Substitutions in a minibinder against a bacterial integron-associated effector binding domain protein

The starting design is a 64-residue minibinder that lays two helices against an integron-associated effector binding protein domain-containing protein from bacteria. No binder here has been made or assayed, so all structures and binding effects are computed.

Target: MEKEVYILASVRTNNFTDDALQDKIRAVWHTAREKNDGGMLYGIYHDYESDYRGDYTLSVATTSPISDDVIALPQATYTTYITSAPHIFDTWESIWQRESEGSINRAYTIDFERYLEDGRVEIFVAFK

Starting design: SKEEKLKQLKKLSRQFNNQVDFHIDVIIDLIKRGASGKAVEQALKDLEEMIDIYSKKFKKIIKQ

Structure prediction before any mutation:
């Protein structure tokens, strides 16, 4: 796992109040894929306003050093969830449900998704 | 209510269309990079599974 990655595109949104949420997510990934030259792609959630109900920035980044916009992945305690592209949204909803029930304590520093070539998506959620 | 059901359907339709584009972009990228036949096959299975997931979600809203 890389210590730092190179941001290709970013967007600010809110999962619950932004009517353009899905369009923004689609566009940021599309832009990043057009710029990427074959490096592994990361979805990075950062600059949280509050918890999962607040505003956040989604940055799509690559392992290829083709951008001056570098972000460091923190050395934090992560819980890793293994999922796939069709199930990413349901996986996040499950995380939010457990959080709302008091079952997990998220740090809200930086969380990220690694998109593996075999179709797996690894979601890293930072804990306190 | 009828209004809430219609709102849910419109939201889900936007989500579905964006997921279709996302999965197609994955497949296009794999082909451009010369990825293995196994990687492309997995991306096609993911697309099919995503479609099945959304079909079930649409049915659930309609049956409310």
């Amino acid at each position: 796992m890389e210590k730092e990655v190179y941001i290709l595109a970013s967007v600010r949104t809110n999962n619950f109040t932004d009517d353009a949420l899905q369009d923004k997510i689609r566009a940021v990934w599309h832009t990043a894929r057009e710029k990427n030259d074959g490096g592994m792609l990361y979805g990075i959630y950062h600059d949280y306003e509050s918890d999962y109900r607040g505003d956040y920035t989604l940055s799509v980044a690559t392992t290829s050093p083709i951008s001056d916009d570098v972000i460091a992945l923190p050395q934090a305690t992560y819980t890793t969830y293994i999922t796939s592209a069709p199930h990413i949204f349901d996986t996040w909803e499950s995380i939010w449900q457990r959080e709302s029930e008091g079952s997990i304590n998220r740090a809200y520093t930086i969380d990220f998704e690694r998109y593996l070539e075999d179709g797996r998506v690894e979601i890293f959620v930072a804990f306190k | 209510s009828k209004e809430e059901k219609l709102k849910q359907l419109k939201k889900l339709s936007r989500q579905f269309n964006n997921q279709v584009d996302f999965h197609i972009d994955v497949i296009i990228d794999l082909i451009k990079r010369g990825a293995s036949g196994k990687a492309v096959e997995q991306a096609l299975k993911d697309l099919e599974e995503m479609i099945d997931i959304y079909s079930k979600k649409f049915k659930k809203i309609i049956k409310q």

The binder's first helix runs along the target's Gln22, Arg26, Trp29 and Arg33, while its second covers the target's Pro86 and His87 and reaches Asp90.

The first mutant has glycine in place of Asp21, in the first helix, and predicted affinity increases. The aspartate's salt bridge to the target's Arg26 disappears, but the binder's Phe22 now meets the target's Arg33 and its Lys32 pairs with the target's Glu34. Other polar contacts are lost, so the gain may come from the helix settling differently. This becomes the current lead.

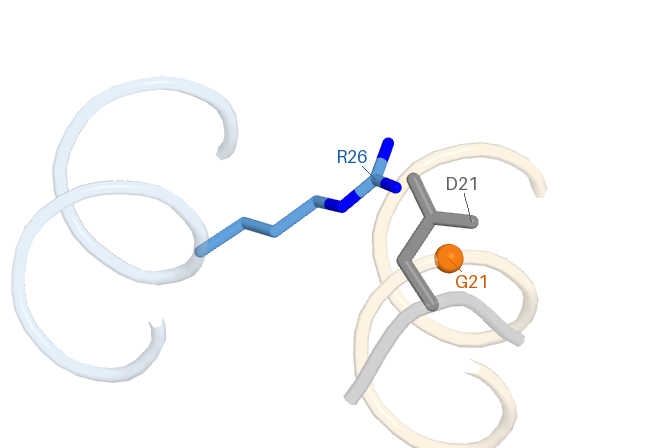
Glycine in place of Asp21 near the target's Arg26, with the old side chain gray, the new one orange and target residues blue. Dashes in these pictures mark polar contacts in a single prediction; the text counts only contacts that most of the models share.

Arginine in place of Tyr54, in the second helix, is predicted to be damaging. The tyrosine only grazes the target's Phe89, and the arginine grazes Phe89 and Asp90 without forming a salt bridge. These contacts don't explain the loss.

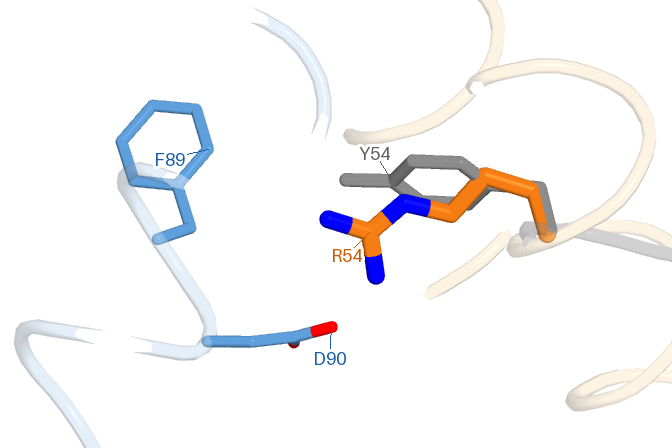
Arginine in place of Tyr54, with the target's Phe89 and Asp90.

With arginine in place of Gln15, in the first helix, predicted affinity rises. The longer, positive side chain still rests against the target's Gln22 and Phe89 and adds a salt bridge to Glu93, the likely source of the gain. Arg15 joins Gly21 in the current lead.

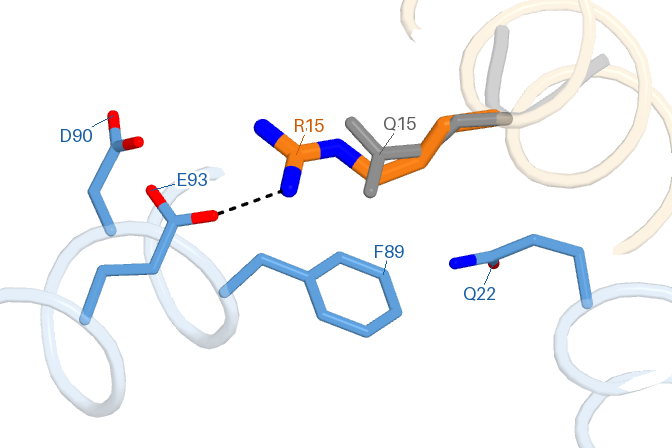
Arginine in place of Gln15, with the target's Gln22, Phe89, Asp90 and Glu93.

Glutamate in place of Lys57, late in the second helix, sharply decreases predicted affinity. The lysine forms a salt bridge with the target's Asp90, whereas glutamate finds no lasting partner and is probably repelled by that acid.

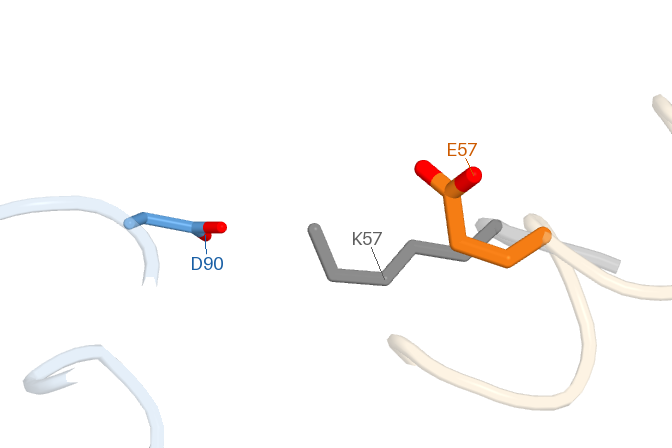
Glutamate in place of Lys57, with the target's Asp90.

Phenylalanine in place of Lys57 is predicted to be very damaging too. The ring merely brushes the target's Asp90 and cannot pair with it, so a large loss here does not require a reversed charge.

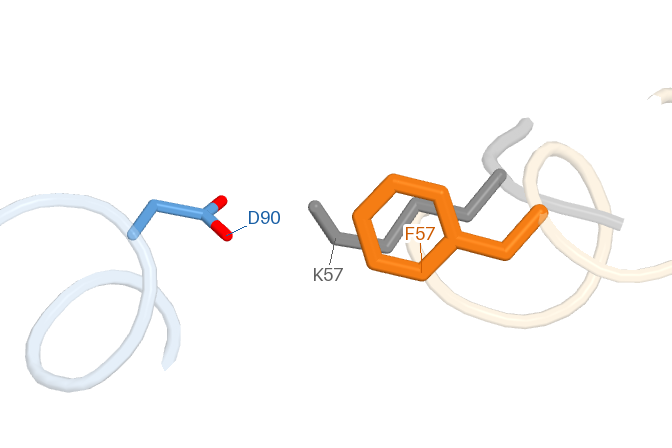
Phenylalanine in place of Lys57, with the target's Asp90.

The next mutant combines serine in place of Asp46 with glutamate in place of Lys57, both in the second helix, and predicted affinity falls steeply. Serine keeps the aspartate's contact with the target's Pro86, while the bridge to Asp90 is again missing. Glu57 alone causes a large drop, so this says little about the serine.

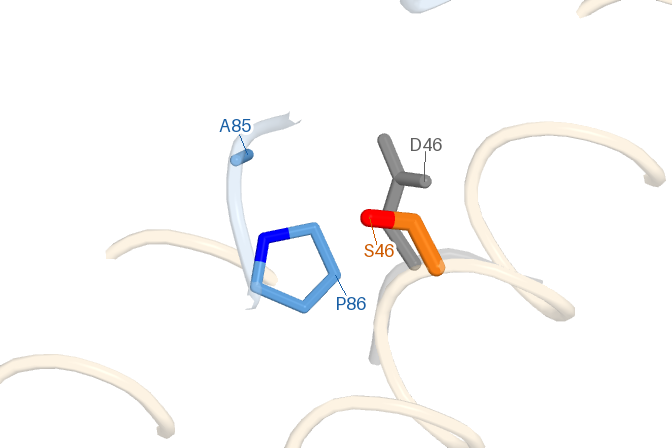
Serine in place of Asp46, with the target's Ala85 and Pro86.

Asparagine in place of Asp25, together with isoleucine in place of Glu49, is predicted to be severely damaging. In the current lead, Asp25 on the first helix pairs with the target's Arg26, and Glu49 on the second lies against Pro86 and hydrogen bonds to His87. The mutant cannot be placed reliably on the target, so its contacts are unknown and neither substitution can be singled out.

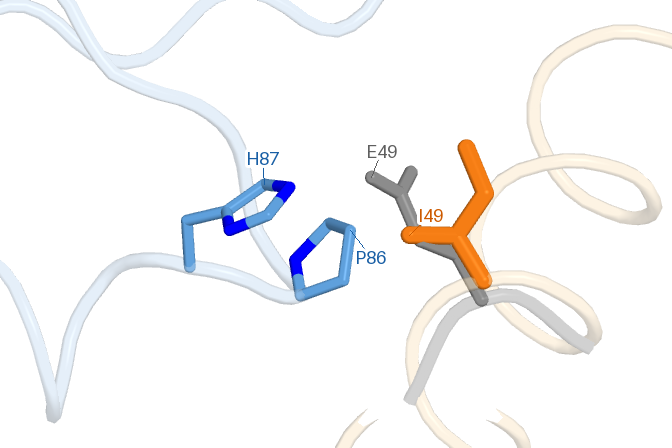
Isoleucine in place of Glu49, with the target's Pro86 and His87.

With histidine in place of Arg15 and aspartate in place of Gly21, predicted affinity decreases. Histidine retains the contact with the target's Gln22 but loses Phe89 and Glu93. Asp21 recovers its bridge to the target's Arg26, while the binder's Phe22 parts from the target's Arg33. Both substitutions remove features associated with earlier gains, and either could contribute.

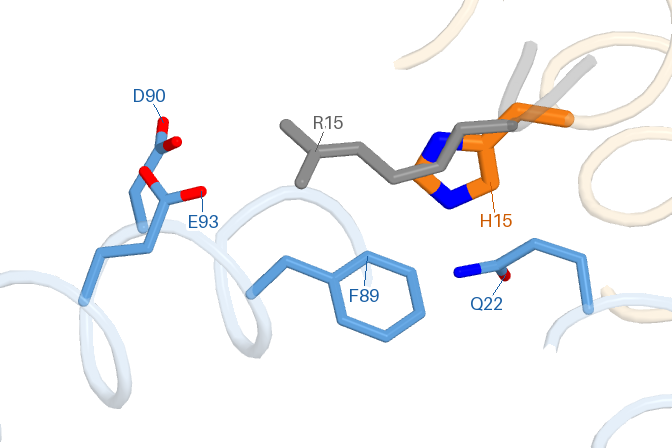
Histidine in place of Arg15, with the target's Gln22, Phe89, Asp90 and Glu93.

Aspartate in place of Glu49 is predicted to be tolerated, though it does not displace the current lead. The shorter acid still touches the target's Pro86 but gives up the hydrogen bond to His87, suggesting that this bond is dispensable.

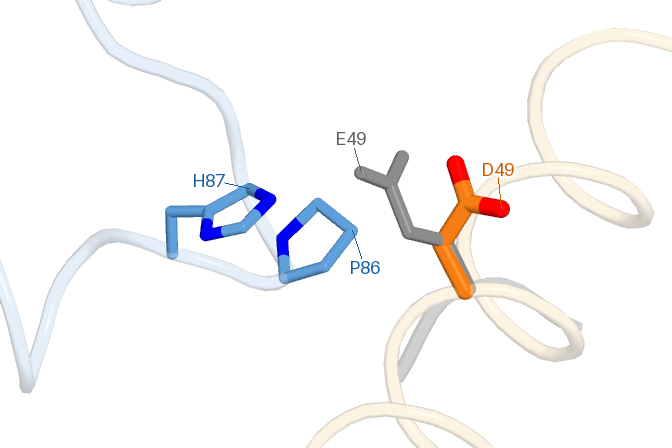
Aspartate in place of Glu49, with the target's Pro86 and His87.

Glycine in place of Lys57 lowers predicted affinity, although less than glutamate or phenylalanine does. All three lose the bridge to the target's Asp90, which is probably their shared cost. Glycine may fare less badly because it puts neither an acid nor a bulky ring near that carboxylate.

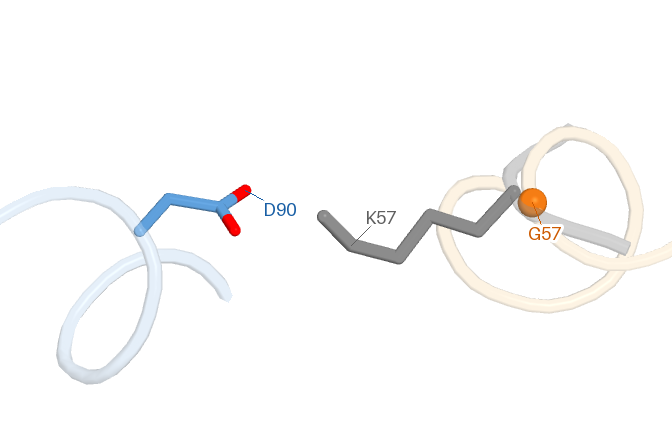
Glycine in place of Lys57, with the target's Asp90.

Lysine in place of Arg14 and tryptophan in place of Phe22, both in the first helix, are together predicted to be advantageous. Where the arginine just skims the target's Asp19, lysine hydrogen bonds to its backbone and forms a salt bridge with Asp23. Tryptophan keeps the phenylalanine's contacts with the target's Trp29 and Arg33, and its larger ring also reaches Ala85 and Tyr115. Either could account for the gain, and both enter the current lead.

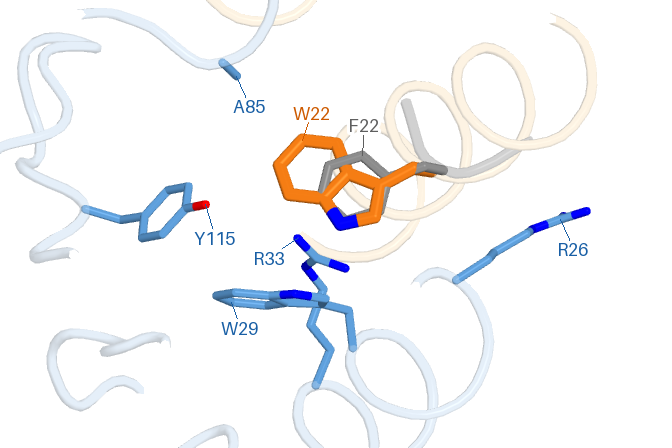
Tryptophan in place of Phe22, with the target's Arg26, Trp29, Arg33, Ala85 and Tyr115.

Valine in place of Ala39, in the second helix, leaves predicted affinity about the same and is not kept. Neither side chain makes sustained contact with the target.

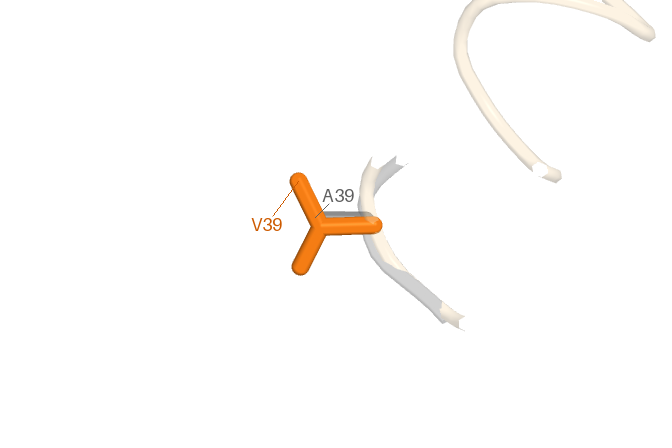
Valine in place of Ala39, with no target residue close enough to show.

Glutamate in place of Lys10, in the first helix, is predicted to be tolerated. Neither residue engages the target, which presumably makes this charge reversal harmless. The current lead keeps its lysine.

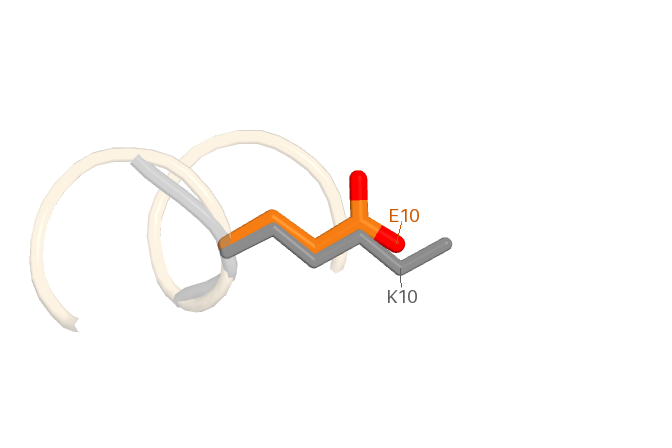
Glutamate in place of Lys10, with no target residue nearby to draw.

For lysine in place of Ala35, predicted affinity is essentially unchanged, and the alanine stays. This position lies in the loop between the helices, where neither residue finds a partner on the target.

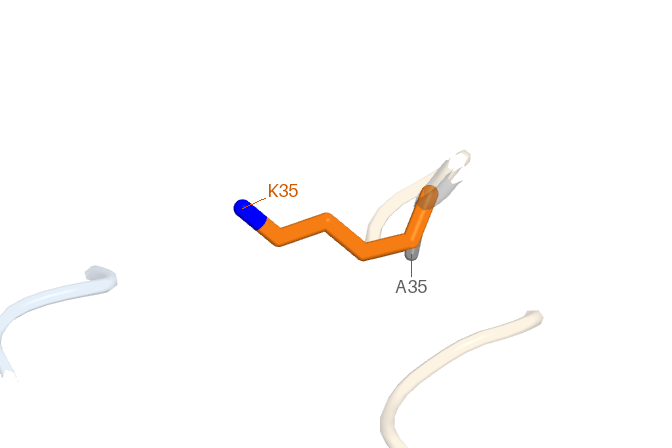
Lysine in place of Ala35, with no target residue in range.

Alanine in place of Val26, in the first helix, is predicted to be neutral and is not carried forward. Both side chains only brush the target's Arg33, and a new contact between the binder's Gln42 and the target's Gly119 brings no clear benefit.

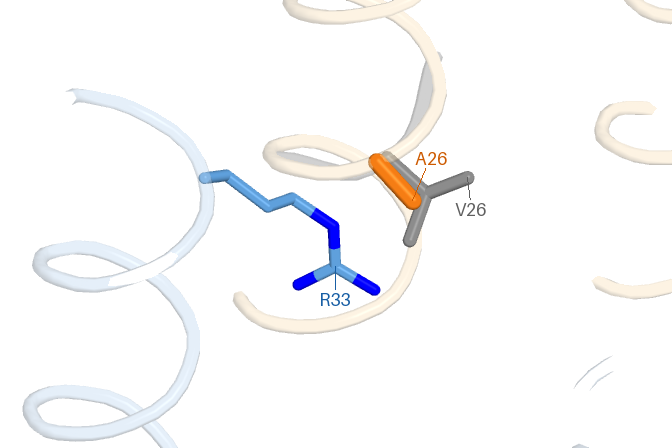
Alanine in place of Val26, with the target's Arg33.

With glutamine in place of Trp22, predicted affinity decreases. Glutamine still meets the target's Trp29 but loses Arg33, Ala85 and Tyr115, probably because a smaller, polar side chain cannot cover the same surface. This supports a large ring here, without establishing how much tryptophan adds over phenylalanine.

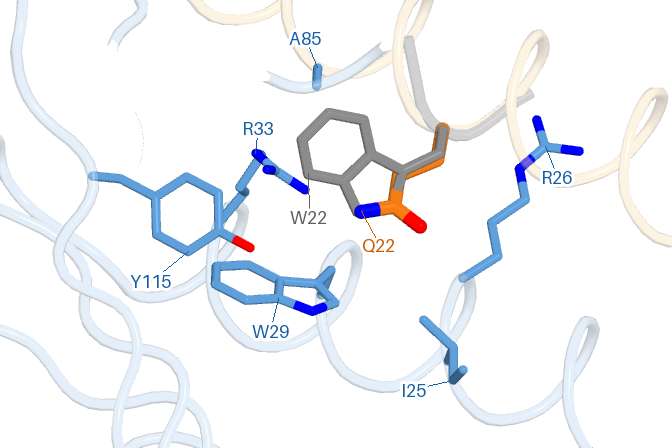
Glutamine in place of Trp22, with the target's Ile25, Arg26, Trp29, Arg33, Ala85 and Tyr115.

The best design overall carries Lys14, Arg15, Gly21 and Trp22. Its interface is modelled with confidence, and its predicted affinity is far higher than that of the starting design.

Final design: SKEEKLKQLKKLSKRFNNQVGWHIDVIIDLIKRGASGKAVEQALKDLEEMIDIYSKKFKKIIKQ

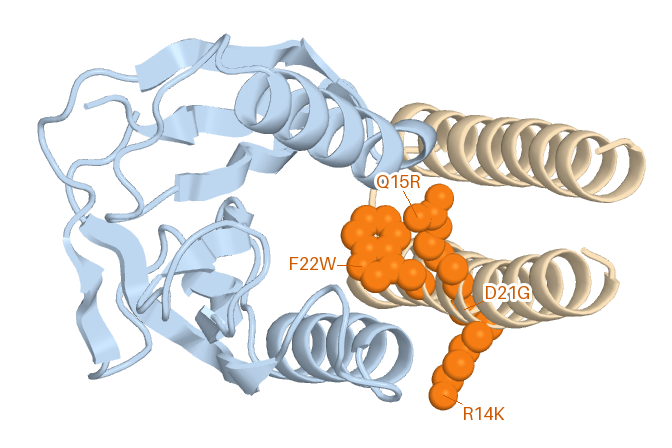
The final complex, with the target pale blue, the binder pale orange and side chains that differ from the start as orange spheres.

Against this target, the predictions favor a large aromatic at binder position 22, set among the target's Trp29, Arg33, Ala85 and Tyr115. They also favor positive side chains facing the target's acids: Lys57 for Asp90, Arg15 for Glu93 and, less certainly, Lys14 for Asp23. Glycine is preferred to aspartate at binder position 21, even at the cost of a salt bridge.

The binder's Asp46, Glu49, Met50 and Ile53 cover the target's Pro86 and His87, and either acid serves at position 49. Binder positions 10, 26, 35 and 39 accept the substitutions tried without predicted gain. The predictions argue against replacing Lys57, putting glutamine at 22 or arginine at 54, and removing the acids at 25 and 49 together.